Biochemist: What is the target, and where does the antibody sit on it?

Structural biologist: It is a histidine kinase from Actinomycetes, possibly just one domain. An antibody Fv is modelled against a site made of helices and neighbouring loops. Every structure and every verdict on binding here is computed, not measured.

Biochemist: The target sequence is: MDRVAVGRVFIVDDSEPFRAVARALLESGGYQVVGDAGTGAEALAGVPEAGPDVVLLDIALPDMDGFSVCRALRRTAPDATVVFCSVRDAEHYGDAVERSSAAGFLPKSTLSAAALALIVARRAERR

The starting Fv is: VH: QVQLVQSGAEVKKPGASVKVSCKASGYSFTDLNMNWMRQAPGQGLEWMGWIGFASGLTKYADKFQGRVTFTLDTSISTAYMELSRLRSDDTAVYYCARGDEDHPLYLKYWGQGTLVTVSS VL: DVVMTQSPLSLPVTLGQPASISCRSSQSVRYSSGFNALHWYLQKPGQSPQLLIYKASDRASGVPDRFSGSGSGTDFTLKISRVEAEDVGVYYCMQFYQTPYTFGQGTKLEIK

This is the structural model for those sequences.
């Protein structure tokens, strides 16, 4: 069994149905989902407390965009690896994903534990 | 230091549109939301919505949906608010405001305000 | 919409005396983490609003310690332990729990 994919994940998305699907998908792949949030403000309060290894972060949130959340988490949860998630592809946001401190980006249509683990593994190798 | 400098006062007739600019100086403009508020003379503050600089996403308060448009020109670090089909009760001081990088919703930085007067 | 109700709306105070302003929300603005999504602002005459208190109780940078905030859920209070001349203006509470973000009506503090 490859335990490289095992980690603690926090899910941020305004869709409760999506959070439920993402939880099931990631847990089946060996992740522990340690919390979730429906807004940026809730995530900024919850992520430092939960202490995740990875934050799966929707760009479209009701109170702020995910880029704002990612920037704020650099100070309050600096050890957490942020991976953006969106219904759109990364190029829709121009170079904003590359300019961010996030480890990567996953379209929601391609979310899987393996895809997330690959992004996280590539970031850890560079650190 | 972060400063937000807004365009000057405007006088408009009912039915017209107005476009208020908000130029940011300081560091990183592209990562943070810009919020827009207004304050009618002698009245309290009213939130109009936000625009995400990195994402281009907008959120408008329902009251303004369909009449307000937020846009950006990141090359000159400037946000715009356009309000159309103006009425006399749109007379107000319009503010842009934003948080800092650590606290995006703690609206710490405010523009000086732009008075828009709507009268015939 | 979350309605924010301040009291009093007019607050004349003798210089050096304490002041207290109440803010009540029509629904809880407290996240399950204990985080209250409420700010206090001061708008001095002729100026833009300035942040005084964030998260109901935390003073913004540069705000004197005579200002304190308290409360949770639906009931919040801003206190000034000893009013100074520079404290004159209109005080607003603001919720950022859900959009649209909303402000109280304002409390005008004056020296009598």
């Amino acid at each position: 069994m490859d335990r490289v994919a095992v980690g603690r994940v926090f899910i941020v998305d305004d869709s409760e149905p999506f959070r439920a699907v993402a939880r099931a998908l990631l847990e089946s792949g060996g992740y522990q989902v340690v919390g979730d949030a429906g807004t940026g403000a809730e995530a900024l309060a919850g992520v430092p407390e939960a202490g995740p290894d990875v934050v799966l972060l929707d760009i479209a949130l009701p109170d702020m965009d995910g880029f704002s959340v990612c920037r704020a988490l650099r100070r309050t949860a600096p050890d957490a690896t942020v991976v953006f998630c969106s219904v759109r592809d990364a190029e829709h946001y121009g170079d904003a994903v590359e300019r961010s401190s996030a480890a990567g980006f996953l379209p929601k249509s391609t979310l899987s534990a393996a895809a997330l683990a690959l992004i996280v593994a590539r970031r850890a190798e560079r650190r | 230091q972060v400063q937000l400098v807004q365009s000057g006062a405007e006088v408009k007739k009912p039915g017209a549109s107005v476009k208020v600019s908000c130029k940011a100086s300081g560091y990183s403009f592209t990562d943070l939301n810009m919020n827009w508020m207004r304050q009618a003379p002698g009245q309290g503050l009213e939130w109009m919505g936000w625009i995400g600089f990195a994402s281009g996403l907008t959120k408008y308060a329902d009251k303004f949906q369909g009449r307000v448009t937020f846009t950006l020109d990141t090359s000159i670090s400037t946000a715009y608010m356009e309000l159309s089909r103006l009425r006399s009760d749109d007379t107000a001081v319009y503010y842009c405001a934003r948080g800092d990088e650590d606290h995006p919703l703690y609206l710490k930085y405010w523009g000086q305000g732009t008075l828009v007067t709507v009268s015939s | 919409d979350v309605v924010m109700t301040q009291s009093p709306l007019s607050l004349p105070v003798t210089l050096g005396q304490p002041a207290s302003i109440s803010c009540r929300s029509s629904q809880s603005v407290r996240y399950s983490s204990g985080f209250n999504a409420l700010h206090w602002y001061l708008q001095k005459p002729g100026q833009s609003p300035q942040l005084l208190i964030y998260k109901a109780s935390d003073r913004a940078s540069g705000v004197p310690d005579r200002f304190s905030g308290s409360g949770s859920g639906t009931d919040f209070t801003l206190k000034i332990s000893r009013v100074e001349a520079e404290d004159v203006g209109v005080y607003y509470c603001m919720q950022f729990y859900q959009t649209p973000y909303t402000f109280g009506q304002g409390t005008k503090l004056e020296i009598k």

Numbering runs sequentially along each chain, and each round is compared with the best design so far, the template. What happens to binding with heavy-chain asparagine 33 to phenylalanine and proline 104 to histidine?

Structural biologist: It probably deteriorates sharply. In the template, heavy-chain Asn33 hydrogen-bonds to target Ser68 and touches Met64, while heavy-chain Pro104 nestles among target Leu44, Met64, Ser68 and Ala72. The variant cannot be placed reliably. The larger rings may crowd this patch, though their effects cannot be separated.

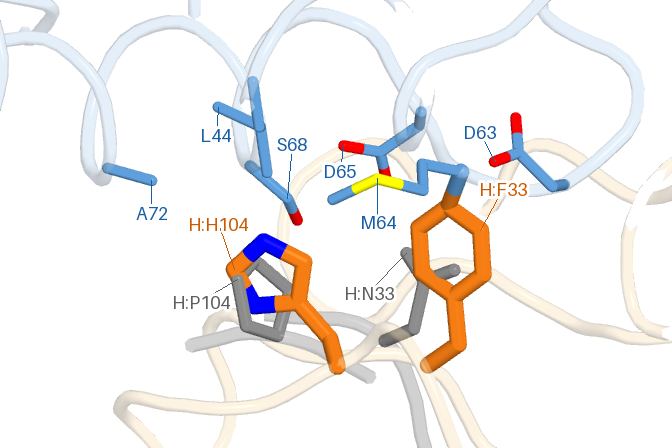
Heavy-chain proline 104 to histidine and asparagine 33 to phenylalanine, old side chains gray and new ones orange, with target Leu44, Met64 and Ser68 in blue. Throughout, dashed lines are the polar contacts of just the one model drawn; only those that persist from model to model count as bonds in the text.

Biochemist: Do heavy-chain serine 28 to arginine and light-chain tyrosine 31 to arginine make a weaker binder?

Structural biologist: Yes, predicted weaker. Heavy-chain position 28 has no stable contact either way. Light-chain Tyr31 hydrogen-bonds to target Thr39 and lies against Glu42. Arginine forms a salt bridge with that glutamate, which perhaps fails to replace the ring's nonpolar surface.

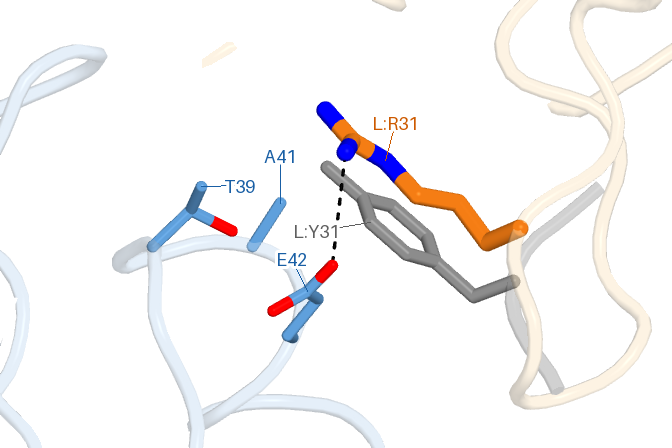
Light-chain tyrosine 31 to arginine, beside target Thr39, Ala41 and Glu42.

Biochemist: Is a variant with heavy-chain threonine 30 to valine and serine 55 to proline, plus light-chain serine 33 to asparagine and phenylalanine 35 to arginine, predicted to bind better?

Structural biologist: No, predicted far worse, with no dependable pose. Heavy-chain Ser55 hydrogen-bonds to target Asp65, and proline has no donor to offer. Light-chain Phe35 covers target Ala41 and Ala45. The other two positions start without steady contacts, but no mutation is isolated.

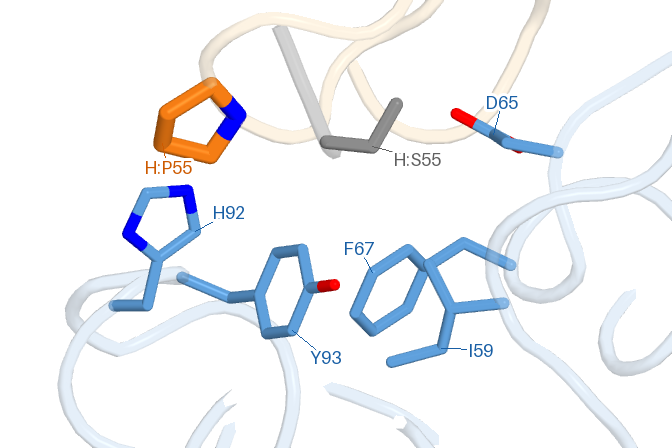
Heavy-chain serine 55 to proline, overlaid on the template's pose near target Asp65, Phe67 and Tyr93.

Biochemist: How do heavy-chain serine 28 to glycine, glutamate 101 to valine and leucine 105 to arginine, with light-chain tyrosine 101 to alanine, rate for affinity: positive, negative or null?

Structural biologist: Strongly negative, most likely, and the variant's placement is uncertain. The mutations remove heavy-chain Glu101's salt bridge to target Arg71 and the light-chain ring against target Asp63. They also put a charge where heavy-chain Leu105 meets target Met64. Any of these could contribute.

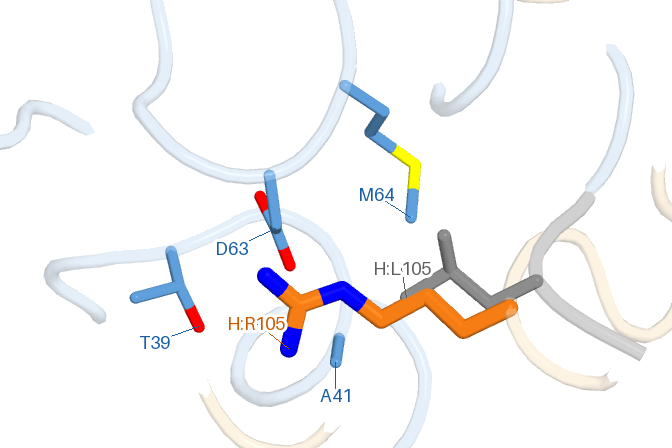
Heavy-chain leucine 105 to arginine, overlaid on the template's pose near target Asp63 and Met64.

Biochemist: What happens with heavy-chain threonine 30 to aspartate?

Structural biologist: Binding probably stays level, so the template stands. Threonine has no lasting contact and aspartate only grazes target Arg99, apparently too little for the opposite charges to matter.

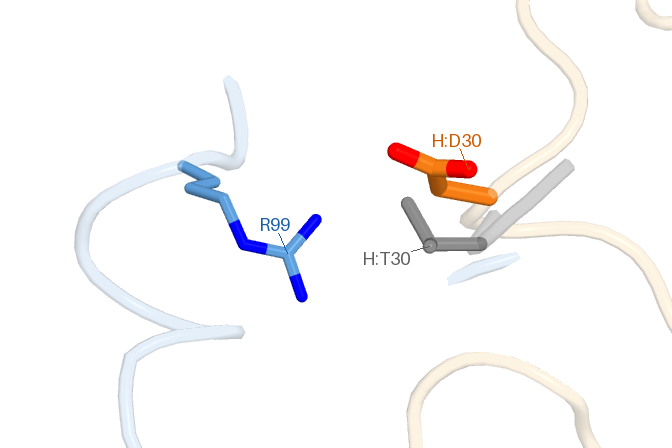
Heavy-chain threonine 30 to aspartate, with target Arg99.

Biochemist: Do heavy-chain proline 104 to tryptophan and leucine 105 to tyrosine, with light-chain serine 33 to tyrosine and threonine 99 to aspartate, weaken binding?

Structural biologist: Yes, it is predicted weaker. Heavy-chain Trp104 reaches target Ala41 and Leu44 but gives up Met64, Ser68 and Ala72, and heavy-chain Tyr105 loses steady contact. Light-chain Tyr33 gains packing and a hydrogen bond to target Asp36's backbone, while light-chain position 99 still only brushes target Pro62. Hydrogen bonds to target Thr39, Asp63 and Ser68 disappear elsewhere, suggesting that the added bulk displaces the antibody.

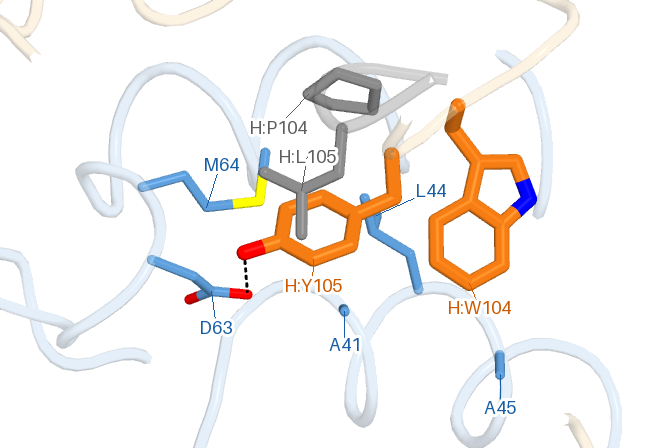
Heavy-chain proline 104 to tryptophan and leucine 105 to tyrosine, with the template overlaid on the new pose near target Ala41, Leu44 and Met64.

Biochemist: Is heavy-chain leucine 32 to alanine with light-chain phenylalanine 96 to tyrosine predicted to be the better binder?

Structural biologist: Yes, predicted better, and both enter the template. Light-chain Tyr96 rests against target Ala41, whereas phenylalanine has no stable contact. Heavy-chain Leu32 skims target Ser68 and Arg71, and alanine skims only Ser68. The gain could come from new packing, reduced bulk or both.

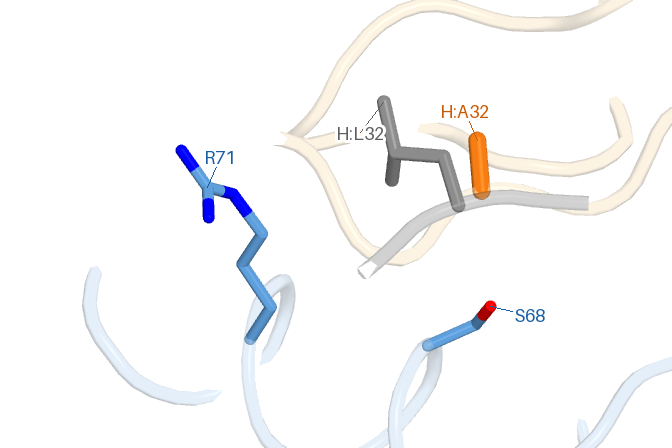
Heavy-chain leucine 32 to alanine, near target Ser68 and Arg71.

Biochemist: Rate heavy-chain proline 104 to serine as positive, negative or null for affinity.

Structural biologist: Negative, most likely. Serine keeps target Met64 and hydrogen-bonds to Ser68, but loses Leu44 and Ala72. Heavy-chain His103 picks up some packing, while heavy-chain Asn33 and Ser55 lose hydrogen bonds. Proline's compact, rigid ring may both fill the patch and steady the loop.

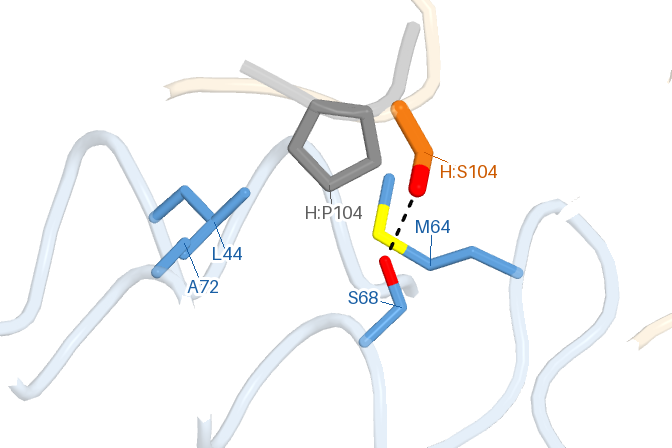
Heavy-chain proline 104 to serine, among target Leu44, Met64, Ser68 and Ala72.

Biochemist: What happens with heavy-chain leucine 57 to asparagine and leucine 105 to proline, plus light-chain tyrosine 31 and phenylalanine 35 both to glycine?

Structural biologist: Binding probably deteriorates greatly, and no trustworthy pose emerges. In the template, heavy-chain Leu57 covers target Ile59 and Ala60, heavy-chain Leu105 meets target Asp63 and Met64, and the light-chain rings cover target Ala41, Glu42 and Ala45. Stripping so much nonpolar surface at once is a plausible cause.

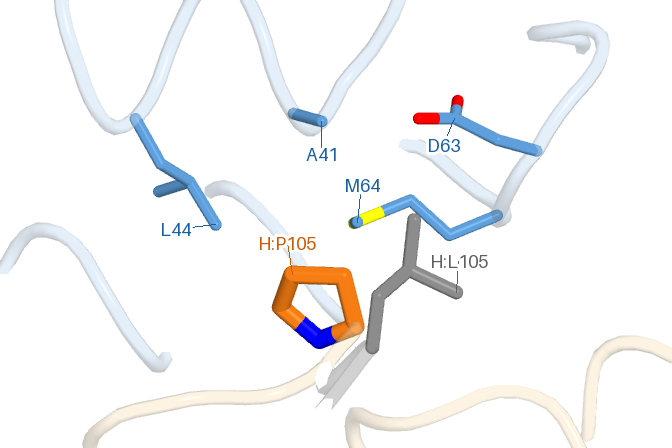
Heavy-chain leucine 105 to proline, overlaid on the template's pose near target Leu44, Asp63 and Met64.

Biochemist: Does heavy-chain histidine 103 to methionine make a weaker binder?

Structural biologist: No, predicted binding is about unchanged, and the template keeps histidine. Its hydrogen bond to target Arg75 goes and methionine finds no steady partner, so that bond seems to contribute little.

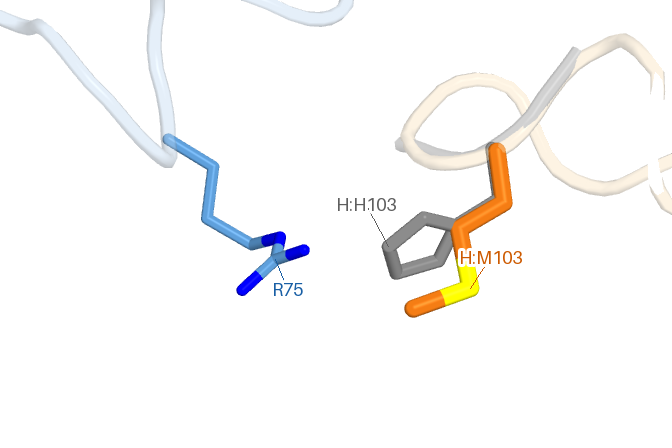
Heavy-chain histidine 103 to methionine, with target Arg75.

Biochemist: Is the light-chain tyrosine 31 to phenylalanine variant predicted to bind better?

Structural biologist: Yes, predicted better, and it becomes the template. Without its hydroxyl, the ring loses the hydrogen bond to target Thr39 but keeps Ala41 and Glu42 and adds Ala45. Heavy-chain Leu105 also trades target Asp63 for Leu44. This alanine-lined helix face appears to reward nonpolar packing more than that bond.

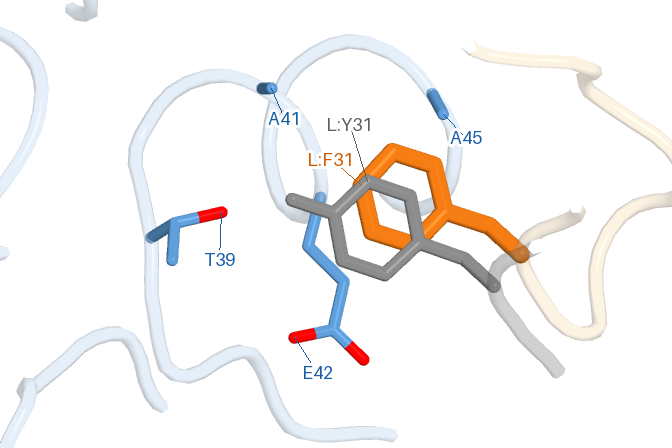
Light-chain tyrosine 31 to phenylalanine, beside target Thr39, Ala41, Glu42 and Ala45.

Biochemist: Is heavy-chain glycine 52 to serine positive, negative or null for affinity?

Structural biologist: Strongly negative, most likely. Glycine hardly reaches target Asp65, whereas serine presses against it and forms a hydrogen bond. But heavy-chain Ser55 loses its packing and backbone hydrogen bond to the same aspartate, and light-chain Phe31 leaves target Ala45. Even a small side chain here seems to disrupt a better arrangement.

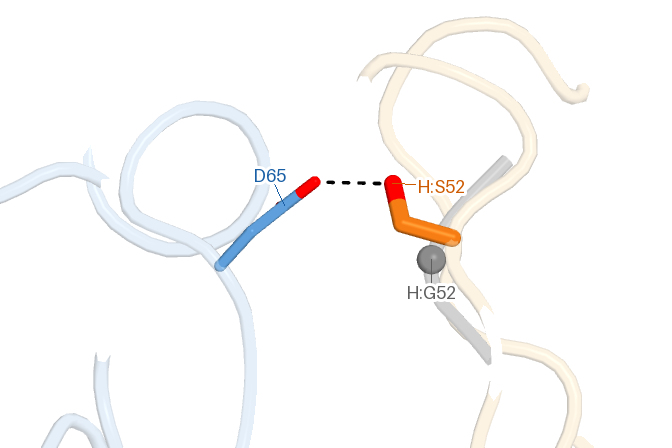
Heavy-chain glycine 52 to serine, with target Asp65.

Biochemist: What happens with heavy-chain histidine 103 to glutamate, plus light-chain serine 33 to alanine, phenylalanine 35 to glutamate and threonine 99 to valine?

Structural biologist: Binding probably improves, and all four join the template. Heavy-chain position 103 goes from no stable contact in this template to a salt bridge with target Arg75. Light-chain position 33 moves from target Glu49 to Ala45, which light-chain position 35 still touches. Light-chain Val99 keeps target Asp63 and adds Pro62. The new charge pair and packing may outweigh heavy-chain Asp31's lost salt bridge to target Arg71, but no single mutation can take the credit.

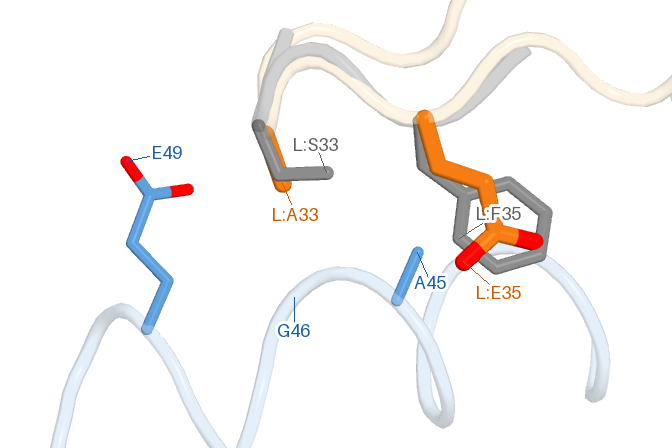
Light-chain serine 33 to alanine and phenylalanine 35 to glutamate, near target Ala45, Gly46 and Glu49.

Biochemist: Do heavy-chain aspartate 31 to tyrosine and glutamate 101 to aspartate, with light-chain phenylalanine 31 to leucine and tyrosine 101 to phenylalanine, weaken binding?

Structural biologist: No, it is expected to stay about the same, so the template holds. Both light-chain replacements keep their contacts. Heavy-chain Tyr31 gains target Phe67 but loses a backbone hydrogen bond to Ser68, and heavy-chain Asp101 touches target Arg71 without the salt bridge. Elsewhere, light-chain Ser32 gains hydrogen bonding to target Glu42 and heavy-chain Leu105 leaves target Leu44. Gains and losses may cancel.

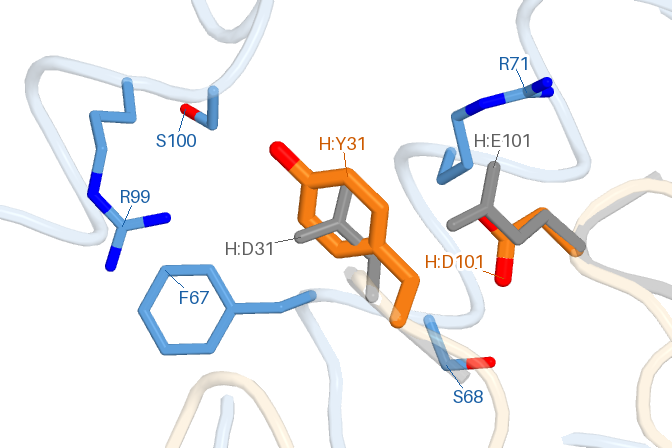
Heavy-chain aspartate 31 to tyrosine and glutamate 101 to aspartate, near target Phe67, Ser68 and Arg71.

Biochemist: Is heavy-chain glutamate 101 to threonine predicted to bind better?

Structural biologist: No, predicted comparable, and glutamate stays. Threonine still touches target Arg71, but heavy-chain positions 101 and 102 lose their salt bridges to it. Heavy-chain Asp31 regains its own, which may compensate.

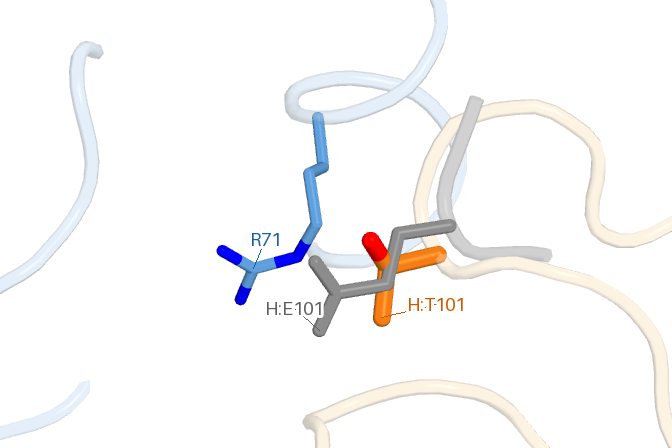
Heavy-chain glutamate 101 to threonine, with target Arg71.

Biochemist: Which design is best overall?

Structural biologist: The template from round thirteen, predicted to bind far better than the start, with a confidently modelled interface. It carries heavy-chain Ala32 and Glu103 and light-chain Phe31, Ala33, Glu35, Tyr96 and Val99.

Its sequence is: VH: QVQLVQSGAEVKKPGASVKVSCKASGYSFTDANMNWMRQAPGQGLEWMGWIGFASGLTKYADKFQGRVTFTLDTSISTAYMELSRLRSDDTAVYYCARGDEDEPLYLKYWGQGTLVTVSS VL: DVVMTQSPLSLPVTLGQPASISCRSSQSVRFSAGENALHWYLQKPGQSPQLLIYKASDRASGVPDRFSGSGSGTDFTLKISRVEAEDVGVYYCMQYYQVPYTFGQGTKLEIK

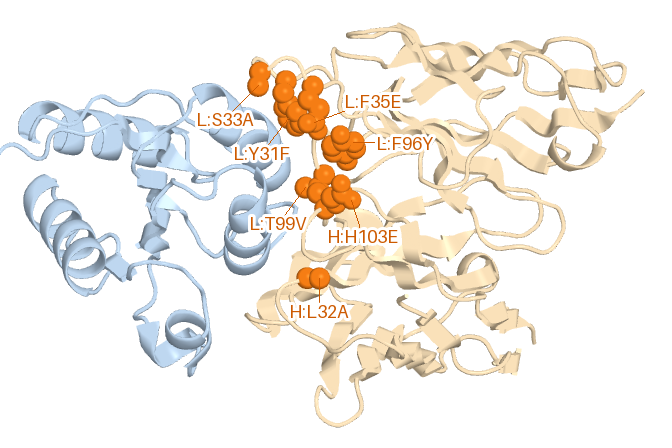
The whole final complex, target pale blue and antibody pale orange, with side chains that differ from the start as orange spheres.

Biochemist: So what does this target want from a binder?

Structural biologist: The predictions favor compact nonpolar side chains against target Leu44 and Met64, as heavy-chain Pro104 and Leu105 provide. Beside them, heavy-chain Asn33, Trp50, Ser55 and Leu57 hold the target loop from Ile59 to Asp65, with the tryptophan hydrogen-bonding to its backbone and the serine to Asp65.

Over target Ala41 and Ala45, they favor a hydrophobic residue at light-chain position 31, phenylalanine above tyrosine, with light-chain Tyr96 alongside. Acidic residues at heavy-chain positions 101 to 103 complement target Arg71 and Arg75, although individual salt bridges appear replaceable.

They disfavor serine in place of heavy-chain Gly52 or Pro104, and combinations that crowd the Met64 patch or strip away nonpolar packing. A new hydrogen bond is a poor trade in these models when it unsettles the contacts around it.